# A nanobody against a SLAP domain-containing protein from Pseudalkalibacillus

Target: MADRLIFEPSWEKAIAKQDRKAIEQLHKASPLQKGKLTWTPIRAAMNHQGSLLAMVLIQNGKEETFRAEGIFLDYYENKRGKVASFRFYVPQVVVPPNSSMPWTFVFPKISLHQRPSLVQWEIQLSKYSYD

Starting nanobody: QVQLVETGGGLVQPGGSLRLSCAASGFSSFGFAMGWARQVPGKGLEWVSYIGSDGDAKYQDSVKGRFTISRDNAKSTVYLQMNSLKPEDTAVYYCATGLPGGRGLEYWASWGQGTQVTVSS

Predicted starting complex, target first:
């Protein structure tokens, strides 16, 4: 089954043409993994409050819909380990089976164990989220 | 990583004009919306204007009619034309990208270093 790229409605209004093309290209290059939920990195940045913005492509290869309601996400950087961990409640994020959706997660400054380098990073769903 | 550089600040008398520029560089995408915020002495950071990828521009009430935001996507540059400047416009002006998922300044990222605008006699 072909993977569908889905944009949350507010993203459709805000996304620049070049950014949409970049996400479409990433999606084509990032095949779904059957039975898995994966978090393909797009962009990381810091806001003015010192919080970490991590934009990922959420890719749902599972048979059930993923909902970002009370999930724990860990942000890792190569050679630095876990830099941040936080619980997210984002009802706007609803990713059906065989679908991919971009989203930006904001890790508050207080959730940062150290200053992020913003390179060679990844997001993982924490083991606490799997039950 | 996207890098933003602001230019065009300076000293100007009340009633004068300045044009700020924000040049973006880095990866092939330069953010979804772009905007200007300012740090007024003695006050917190406040948004001034932003412009979406569709060209929709928004302004804080205190600058409507005096400031105009525009973007040149071919040059990856955003401009802020500031006319009829007042002493209360004195601030450090920062450019930033807006990322989808929210509307507050907490979703603005890749902040530049800022450019000083001083409006004084």
């Amino acid at each position: 089954m072909a993977d569908r790229l889905i944009f949350e409605p507010s993203w459709e209004k805000a996304i620049a043409k070049q950014d949409r093309k970049a996400i479409e290209q990433l999606h084509k290059a990032s095949p779904l993994q059957k039975g898995k939920l994966t978090w393909t990195p797009i962009r990381a940045a810091m806001n003015h409050q010192g919080s970490l913005l991590a934009m990922v492509l959420i890719q749902n290869g599972k048979e059930e819909t993923f909902r970002a309601e009370g999930i724990f996400l860990d942000y890792y950087e190569n050679k630095r380990g876990k830099v941040a961990s936080f619980r997210f409640y984002v009802p706007q994020v609803v990713v059906p089976p065989n679908s991919s959706m971009p989203w930006t997660f904001v890790f508050p400054k207080i959730s940062l164990h150290q200053r992020p380098s913003l390179v060679q990073w990844e997001i993982q769903l924490s083991k606490y989220s799997y039950d | 990583q996207v890098q933003l550089v602001e230019t065009g600040g300076g000293l100007v008398q009340p009633g004068g004009s300045l044009r700020l520029s924000c040049a973006a560089s880095g990866f092939s995408s330069f953010g979804f919306a772009m905007g200007w915020a300012r740090q007024v002495p003695g006050k917190g950071l406040e948004w001034v204007s932003y412009i979406g990828s569709d060209g929709d521009a928004k302004y804080q009430d205190s600058v409507k009619g005096r400031f105009t935001i525009s973007r040149d996507n071919a040059k990856s540059t955003v401009y802020l034309q500031m006319n009829s400047l007042k002493p209360e416009d004195t601030a450090v002006y920062y450019c930033a990208t807006g990322l989808p998922g929210g509307r507050g300044l907490e979703y603005w990222a890749s902040w530049g270093q800022g450019t000083q605008v001083t409006v004084s006699s």

The site combines a helical region around target W11 to D19, strands bearing target R43, L53, M55 and T104, and a loop at target H48. Numbering is sequential along each chain, and residues belong to the nanobody unless marked as target. Every structure is a prediction, and every effect on binding comes from a computed score rather than an experiment. Each variant is compared with the template, the best design so far.

## CDR2 and the CDR3 loop

The first variant is A33->N + D54->Q + W108->R. A33 in CDR1 grazes target A14, D54 in CDR2 grazes target K13, and W108 in CDR3 lies loosely against target M46 to H48 and L53. The variant is inferior by the score, and its uncertain pose leaves the cause open.

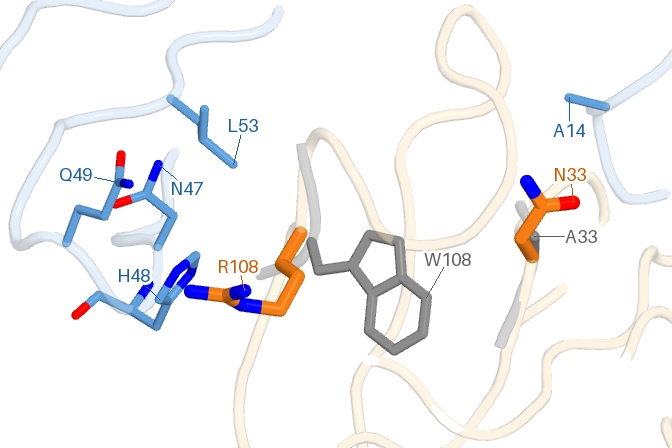
W108->R and A33->N overlaid on the template's pose near target A14, H48 and L53, with old side chains gray, new ones orange and target residues blue. The close-ups each come from a single predicted structure, whose polar contacts are dashed; the text counts only contacts that most of the models share.

D54->E + W108->F changes two of the same lightly touching residues more conservatively. This too scores as inferior, with no reliable pose. Both variants remove W108, so its large ring may matter more than its contacts suggest.

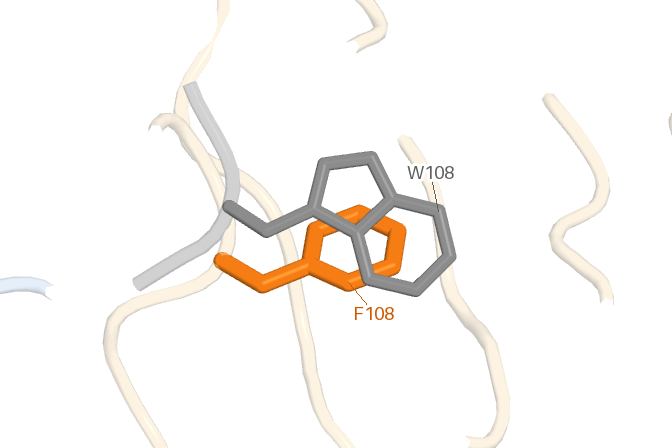
W108->F, with no target residue near enough to draw.

In D54->E + P100->G + E106->D, the residues replaced are D54 near target K13, P100 packed against target W11, and E106, which hydrogen-bonds to target N47 through backbone. The result is superior by the score and becomes the template.

The pose shifts: E54 meets target K17, G100 only brushes target W11 and T104, and D106 keeps the N47 bond. F32 and L99 gain target R43, while S53 loses its bonds to the target backbone. Glycine may let CDR3 settle differently, and glutamate suits a lysine neighbor, but no substitution is isolated.

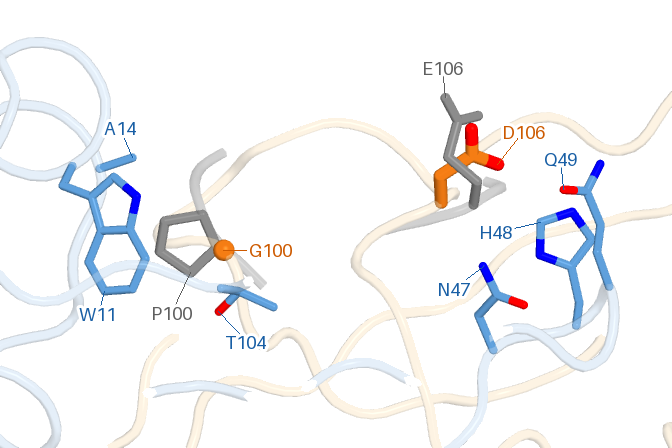
E106->D and P100->G with target W11, N47 and T104.

F27->L + Y107->F + S110->R alters a faint CDR1 contact with target R43, the packing of Y107 on target T104 and V106, and the backbone bond between S110 and target M46. The score ranks it inferior. F107 packs as before, but L27 loses steady contact and R110 sits near target R43, where like charges probably repel.

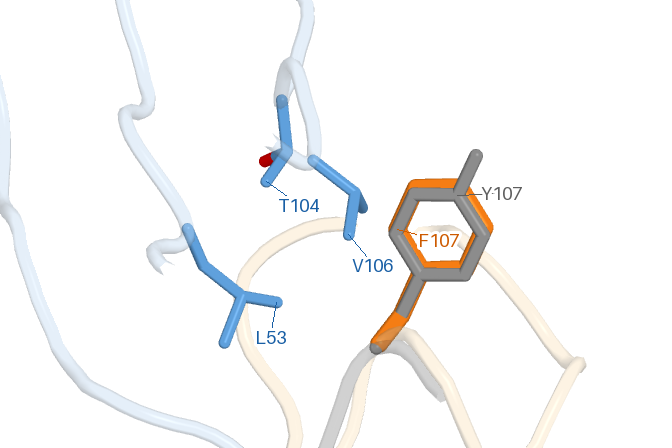
Y107->F beside target L53, T104 and V106.

## Around the target's helical region

Next is A33->K + G101->Y + A109->I. A33 has a backbone hydrogen bond with target D19, G101 skims target S10, W11, A14 and I15, and A109 rests on target A45. By the score, the combination is inferior.

Y101 packs on target W11, A14 and I15 and bonds to D19, and I109 adds target L53. However, the pose moves, K33 disengages, and framework L45 leaves target H48. The added bulk may win local contacts at the expense of the overall fit.

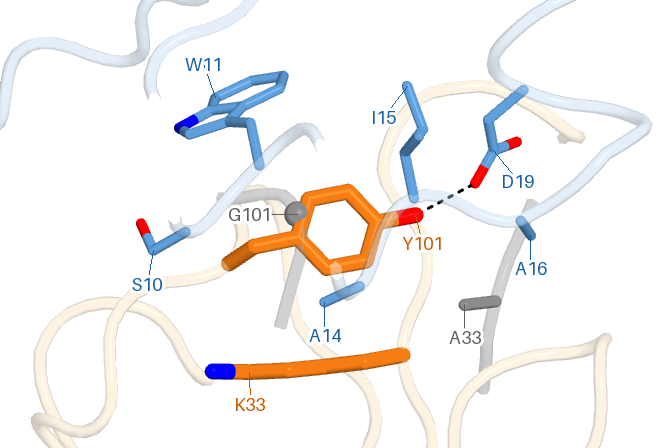
G101->Y and A33->K with target W11, A14, I15 and D19.

S53->N + L105->Q replaces a serine packed on target Q18 and a leucine at the edge of target H48. It is far inferior by the score, and no dependable pose emerges. Crowding at 53 or lost hydrophobicity at 105 could be responsible.

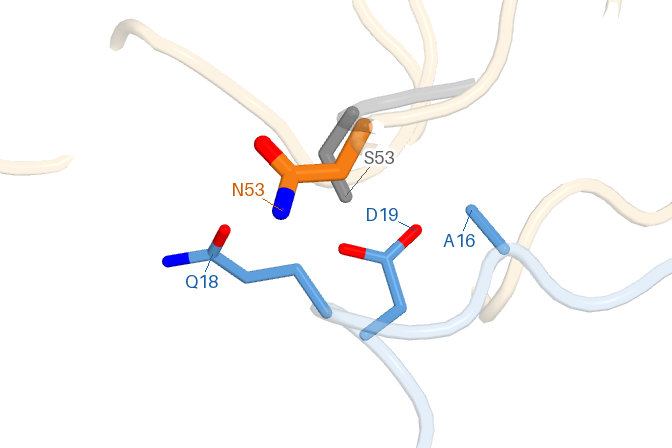
S53->N overlaid on the template's pose near target A16, Q18 and D19.

A33->G + G52->E + L105->A involves the A33 bond to target D19, plus light contacts from G52 to target A16 and from L105 to target H48. The outcome is an inferior score. G33 loses steady contact, and E52 and A105 make only marginal ones. In the shifted pose, F32 trades target D19 and R43 for W11, A14 and I15, apparently without making up the loss.

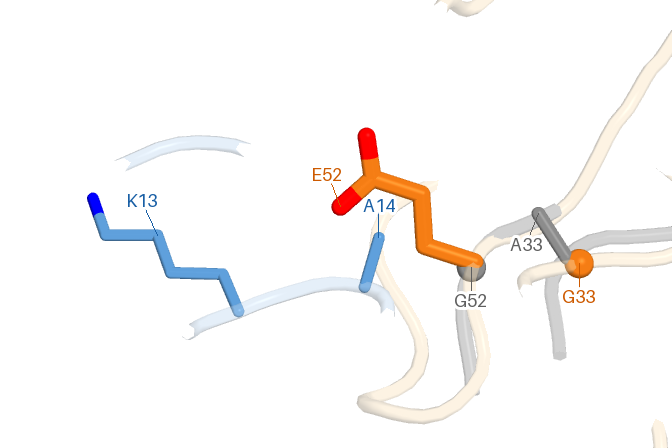
A33->G and G52->E near target K13 and A14, with the template overlaid on the new pose.

With S53->L + G100->Y + R103->K, the starting points are S53 on target Q18, G100 close to target W11 and T104, and R103, which has no stable partner. This variant scores as far inferior and cannot be placed confidently. Position 53 or 100 may lack room for a large side chain.

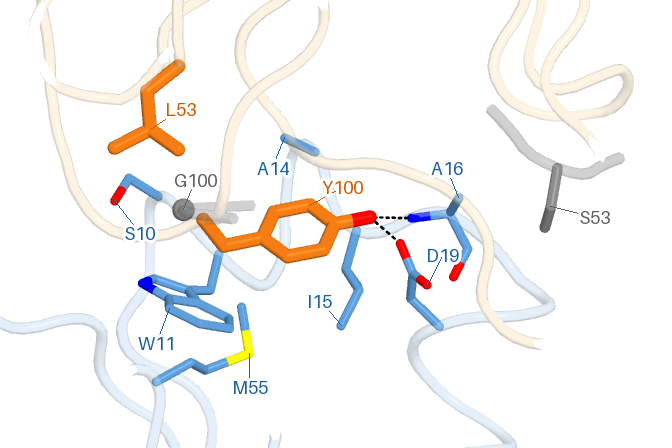
G100->Y and S53->L with target W11, A14, A16 and D19.

G100->P + R103->D + D106->E restores two starting residues, at the light contact with target W11 and the bond to target N47, and reverses the charge of the unengaged R103. It proves inferior by the score, with an unresolved pose. The reversions cannot be separated from the charge change.

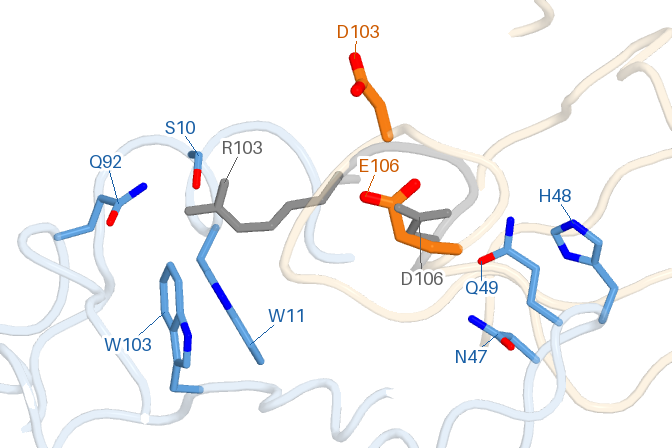
D106->E and R103->D with target W11, N47 and W103.

G31->V + E54->I + G100->K replaces a glycine bordering target Q18 and D19, the glutamate on target K17, and the glycine near target W11. The score is again inferior and the pose uncertain. Tyrosine, proline and lysine at 100 all appear in variants that fall behind, consistent with a preference for glycine's size or flexibility.

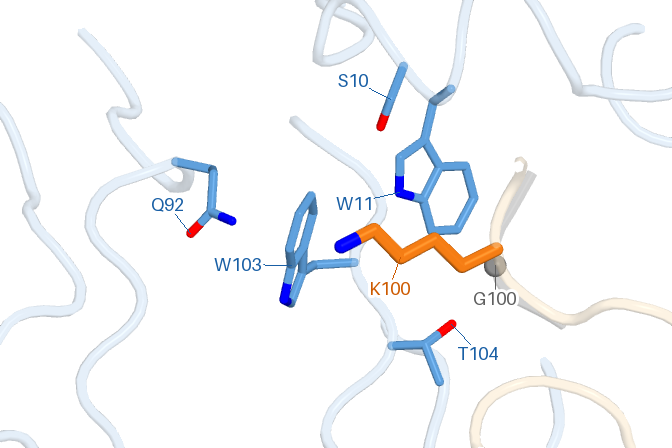
G100->K near target S10, W11, W103 and T104.

## CDR1 and CDR2 near target D19

F32->W + S53->G changes the ring lying on target D19 and R43 and the serine against target Q18. The pair is superior by the score and is carried forward. W32 has a backbone hydrogen bond with target D19, while G53 just brushes target A16 and Q18. Elsewhere, L99 leaves target A45 and S110 loses its bond to target M46. A smaller residue at 53 may ease the approach, fitting the asparagine and leucine results, though W32 could equally contribute.

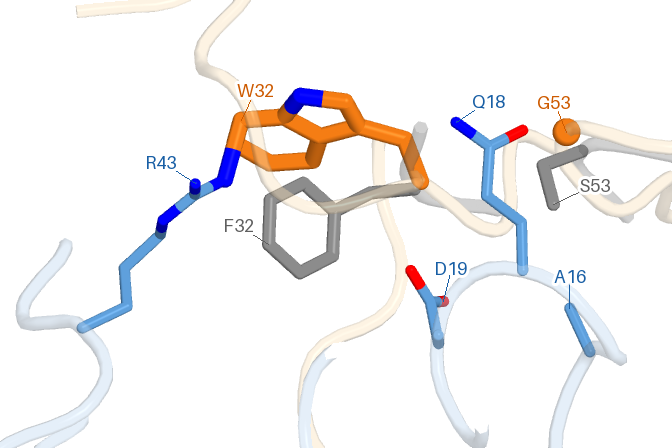
F32->W and S53->G with target A16, Q18, D19 and R43.

G31->N + G52->Y puts side chains on two glycines that lightly touch target D19 and A16, respectively. Relative to the new template, it scores as inferior. N31 gains a backbone bond with target D19 and Y52 grazes target A14, so the contacts do not explain the decline.

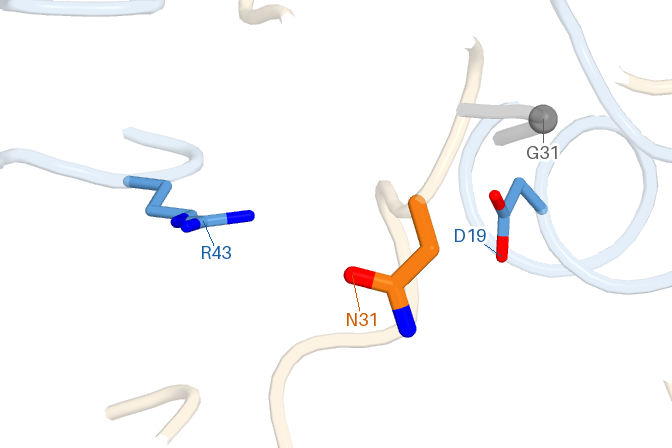
G31->N near target D19 and R43, with the template overlaid on the new pose.

W32->F + G52->Y + W108->F acts on the W32 bond to target D19, on G52 beside target A16, and on the loose contact of W108 with target M46 to H48 and L53. The score places it far inferior. F32 keeps the bond and packs on target D19 and M55, and Y52 packs on target A14. F108 no longer reaches target M46 or L53, and R103 loses a contact with target W103. Losing either tryptophan may be costly, as may losing glycine at 52.

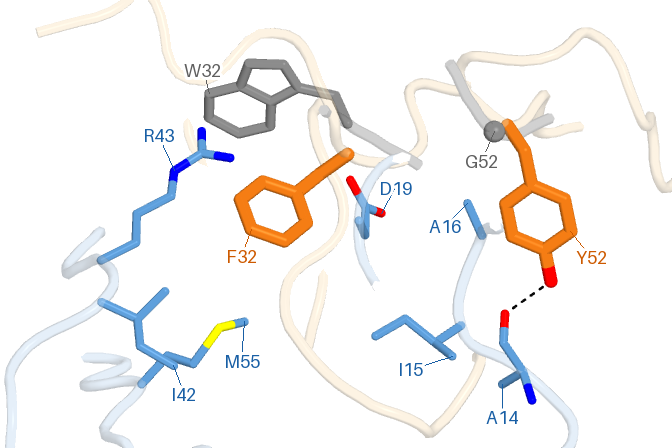
W32->F and G52->Y with target A14, D19, R43 and M55.

## CDR3 along the target's strands and loop

In G102->Q + L105->I, both original residues make little contact, G102 with target A14 and L105 with target H48. This variant is superior by the score and takes over as template.

Q102 packs against target W11, W103 and T104, hydrogen-bonding to W11 and the T104 backbone. I105 packs on target H48, while R103 leaves target W103. Glutamine's length and amide plausibly suit a spot offering both aromatic surface and polar partners, although I105 may share the credit.

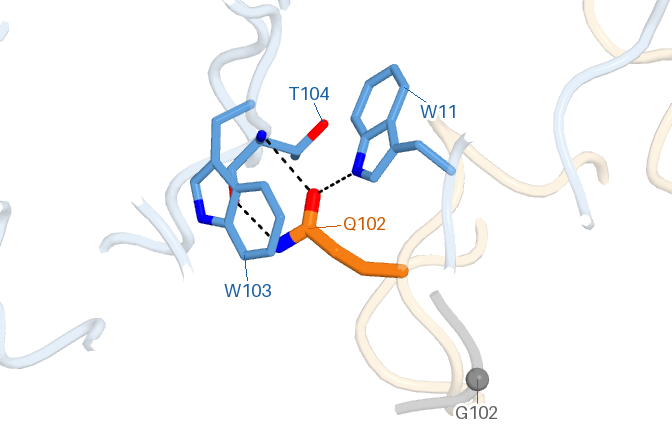
G102->Q with target W11, W103 and T104, the template overlaid on the new pose.

E54->L + D106->I + Y107->F replaces E54, now without a steady partner, D106, bonded to target N47, and Y107, packed on target T104 and V106. It comes out far inferior by the score, with no trustworthy pose. Aspartate may help shape the loop at 106, but the tyrosine hydroxyl, also removed in an earlier inferior variant, could matter too.

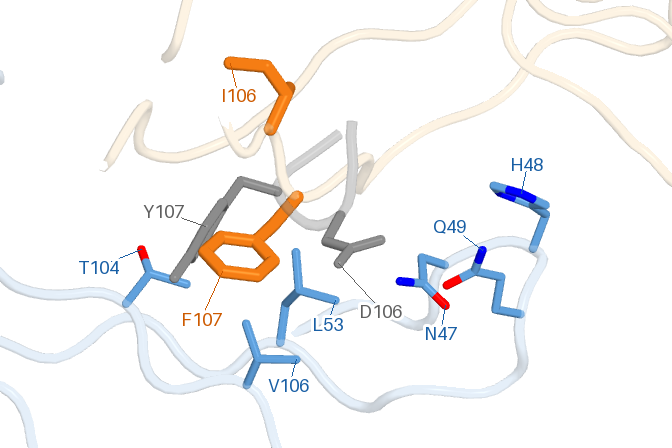
Y107->F and D106->I with target N47, H48, T104 and V106.

## The whole interface

The best design carries F32->W + S53->G + D54->E + P100->G + G102->Q + L105->I + E106->D. It is far superior to the start by the score, and its interface is predicted with moderate confidence.

Final nanobody: QVQLVETGGGLVQPGGSLRLSCAASGFSSFGWAMGWARQVPGKGLEWVSYIGGEGDAKYQDSVKGRFTISRDNAKSTVYLQMNSLKPEDTAVYYCATGLGGQRGIDYWASWGQGTQVTVSS

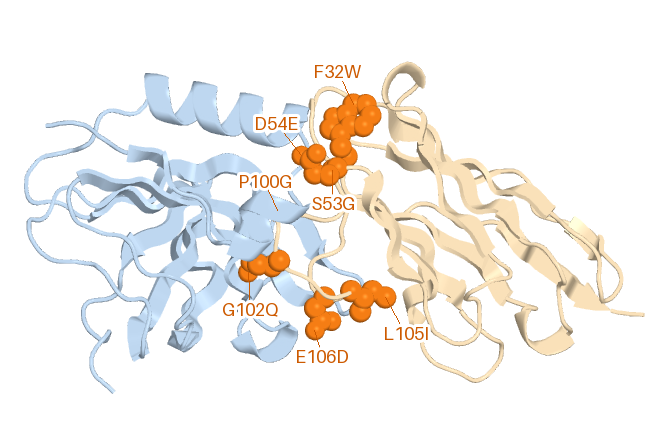
The final complex, with the target pale blue, the nanobody pale orange and side chains that differ from the start as orange spheres.

The predictions favor an interface carried mainly by CDR3. It uses a hydrophobic L99 on target R43, L53 and M55, a long polar Q102 between target W11 and T104, and an aromatic Y107 on target T104 and V106. Backbone hydrogen bonds link L99 with target T104, G101 with target S10, and D106 with target N47. Hydrophobic I105 and framework L45 and W111 pack on target H48, while F30 and G31 in CDR1 engage target D19.

Less directly, since every variant combines substitutions, the predictions favor glycine at 31, 52, 53, 100 and 101, alanine at 33, and tryptophan at 32 and 108. They argue against bulk at those glycines, even where it adds contacts, and against a positive charge at 110 beside target R43.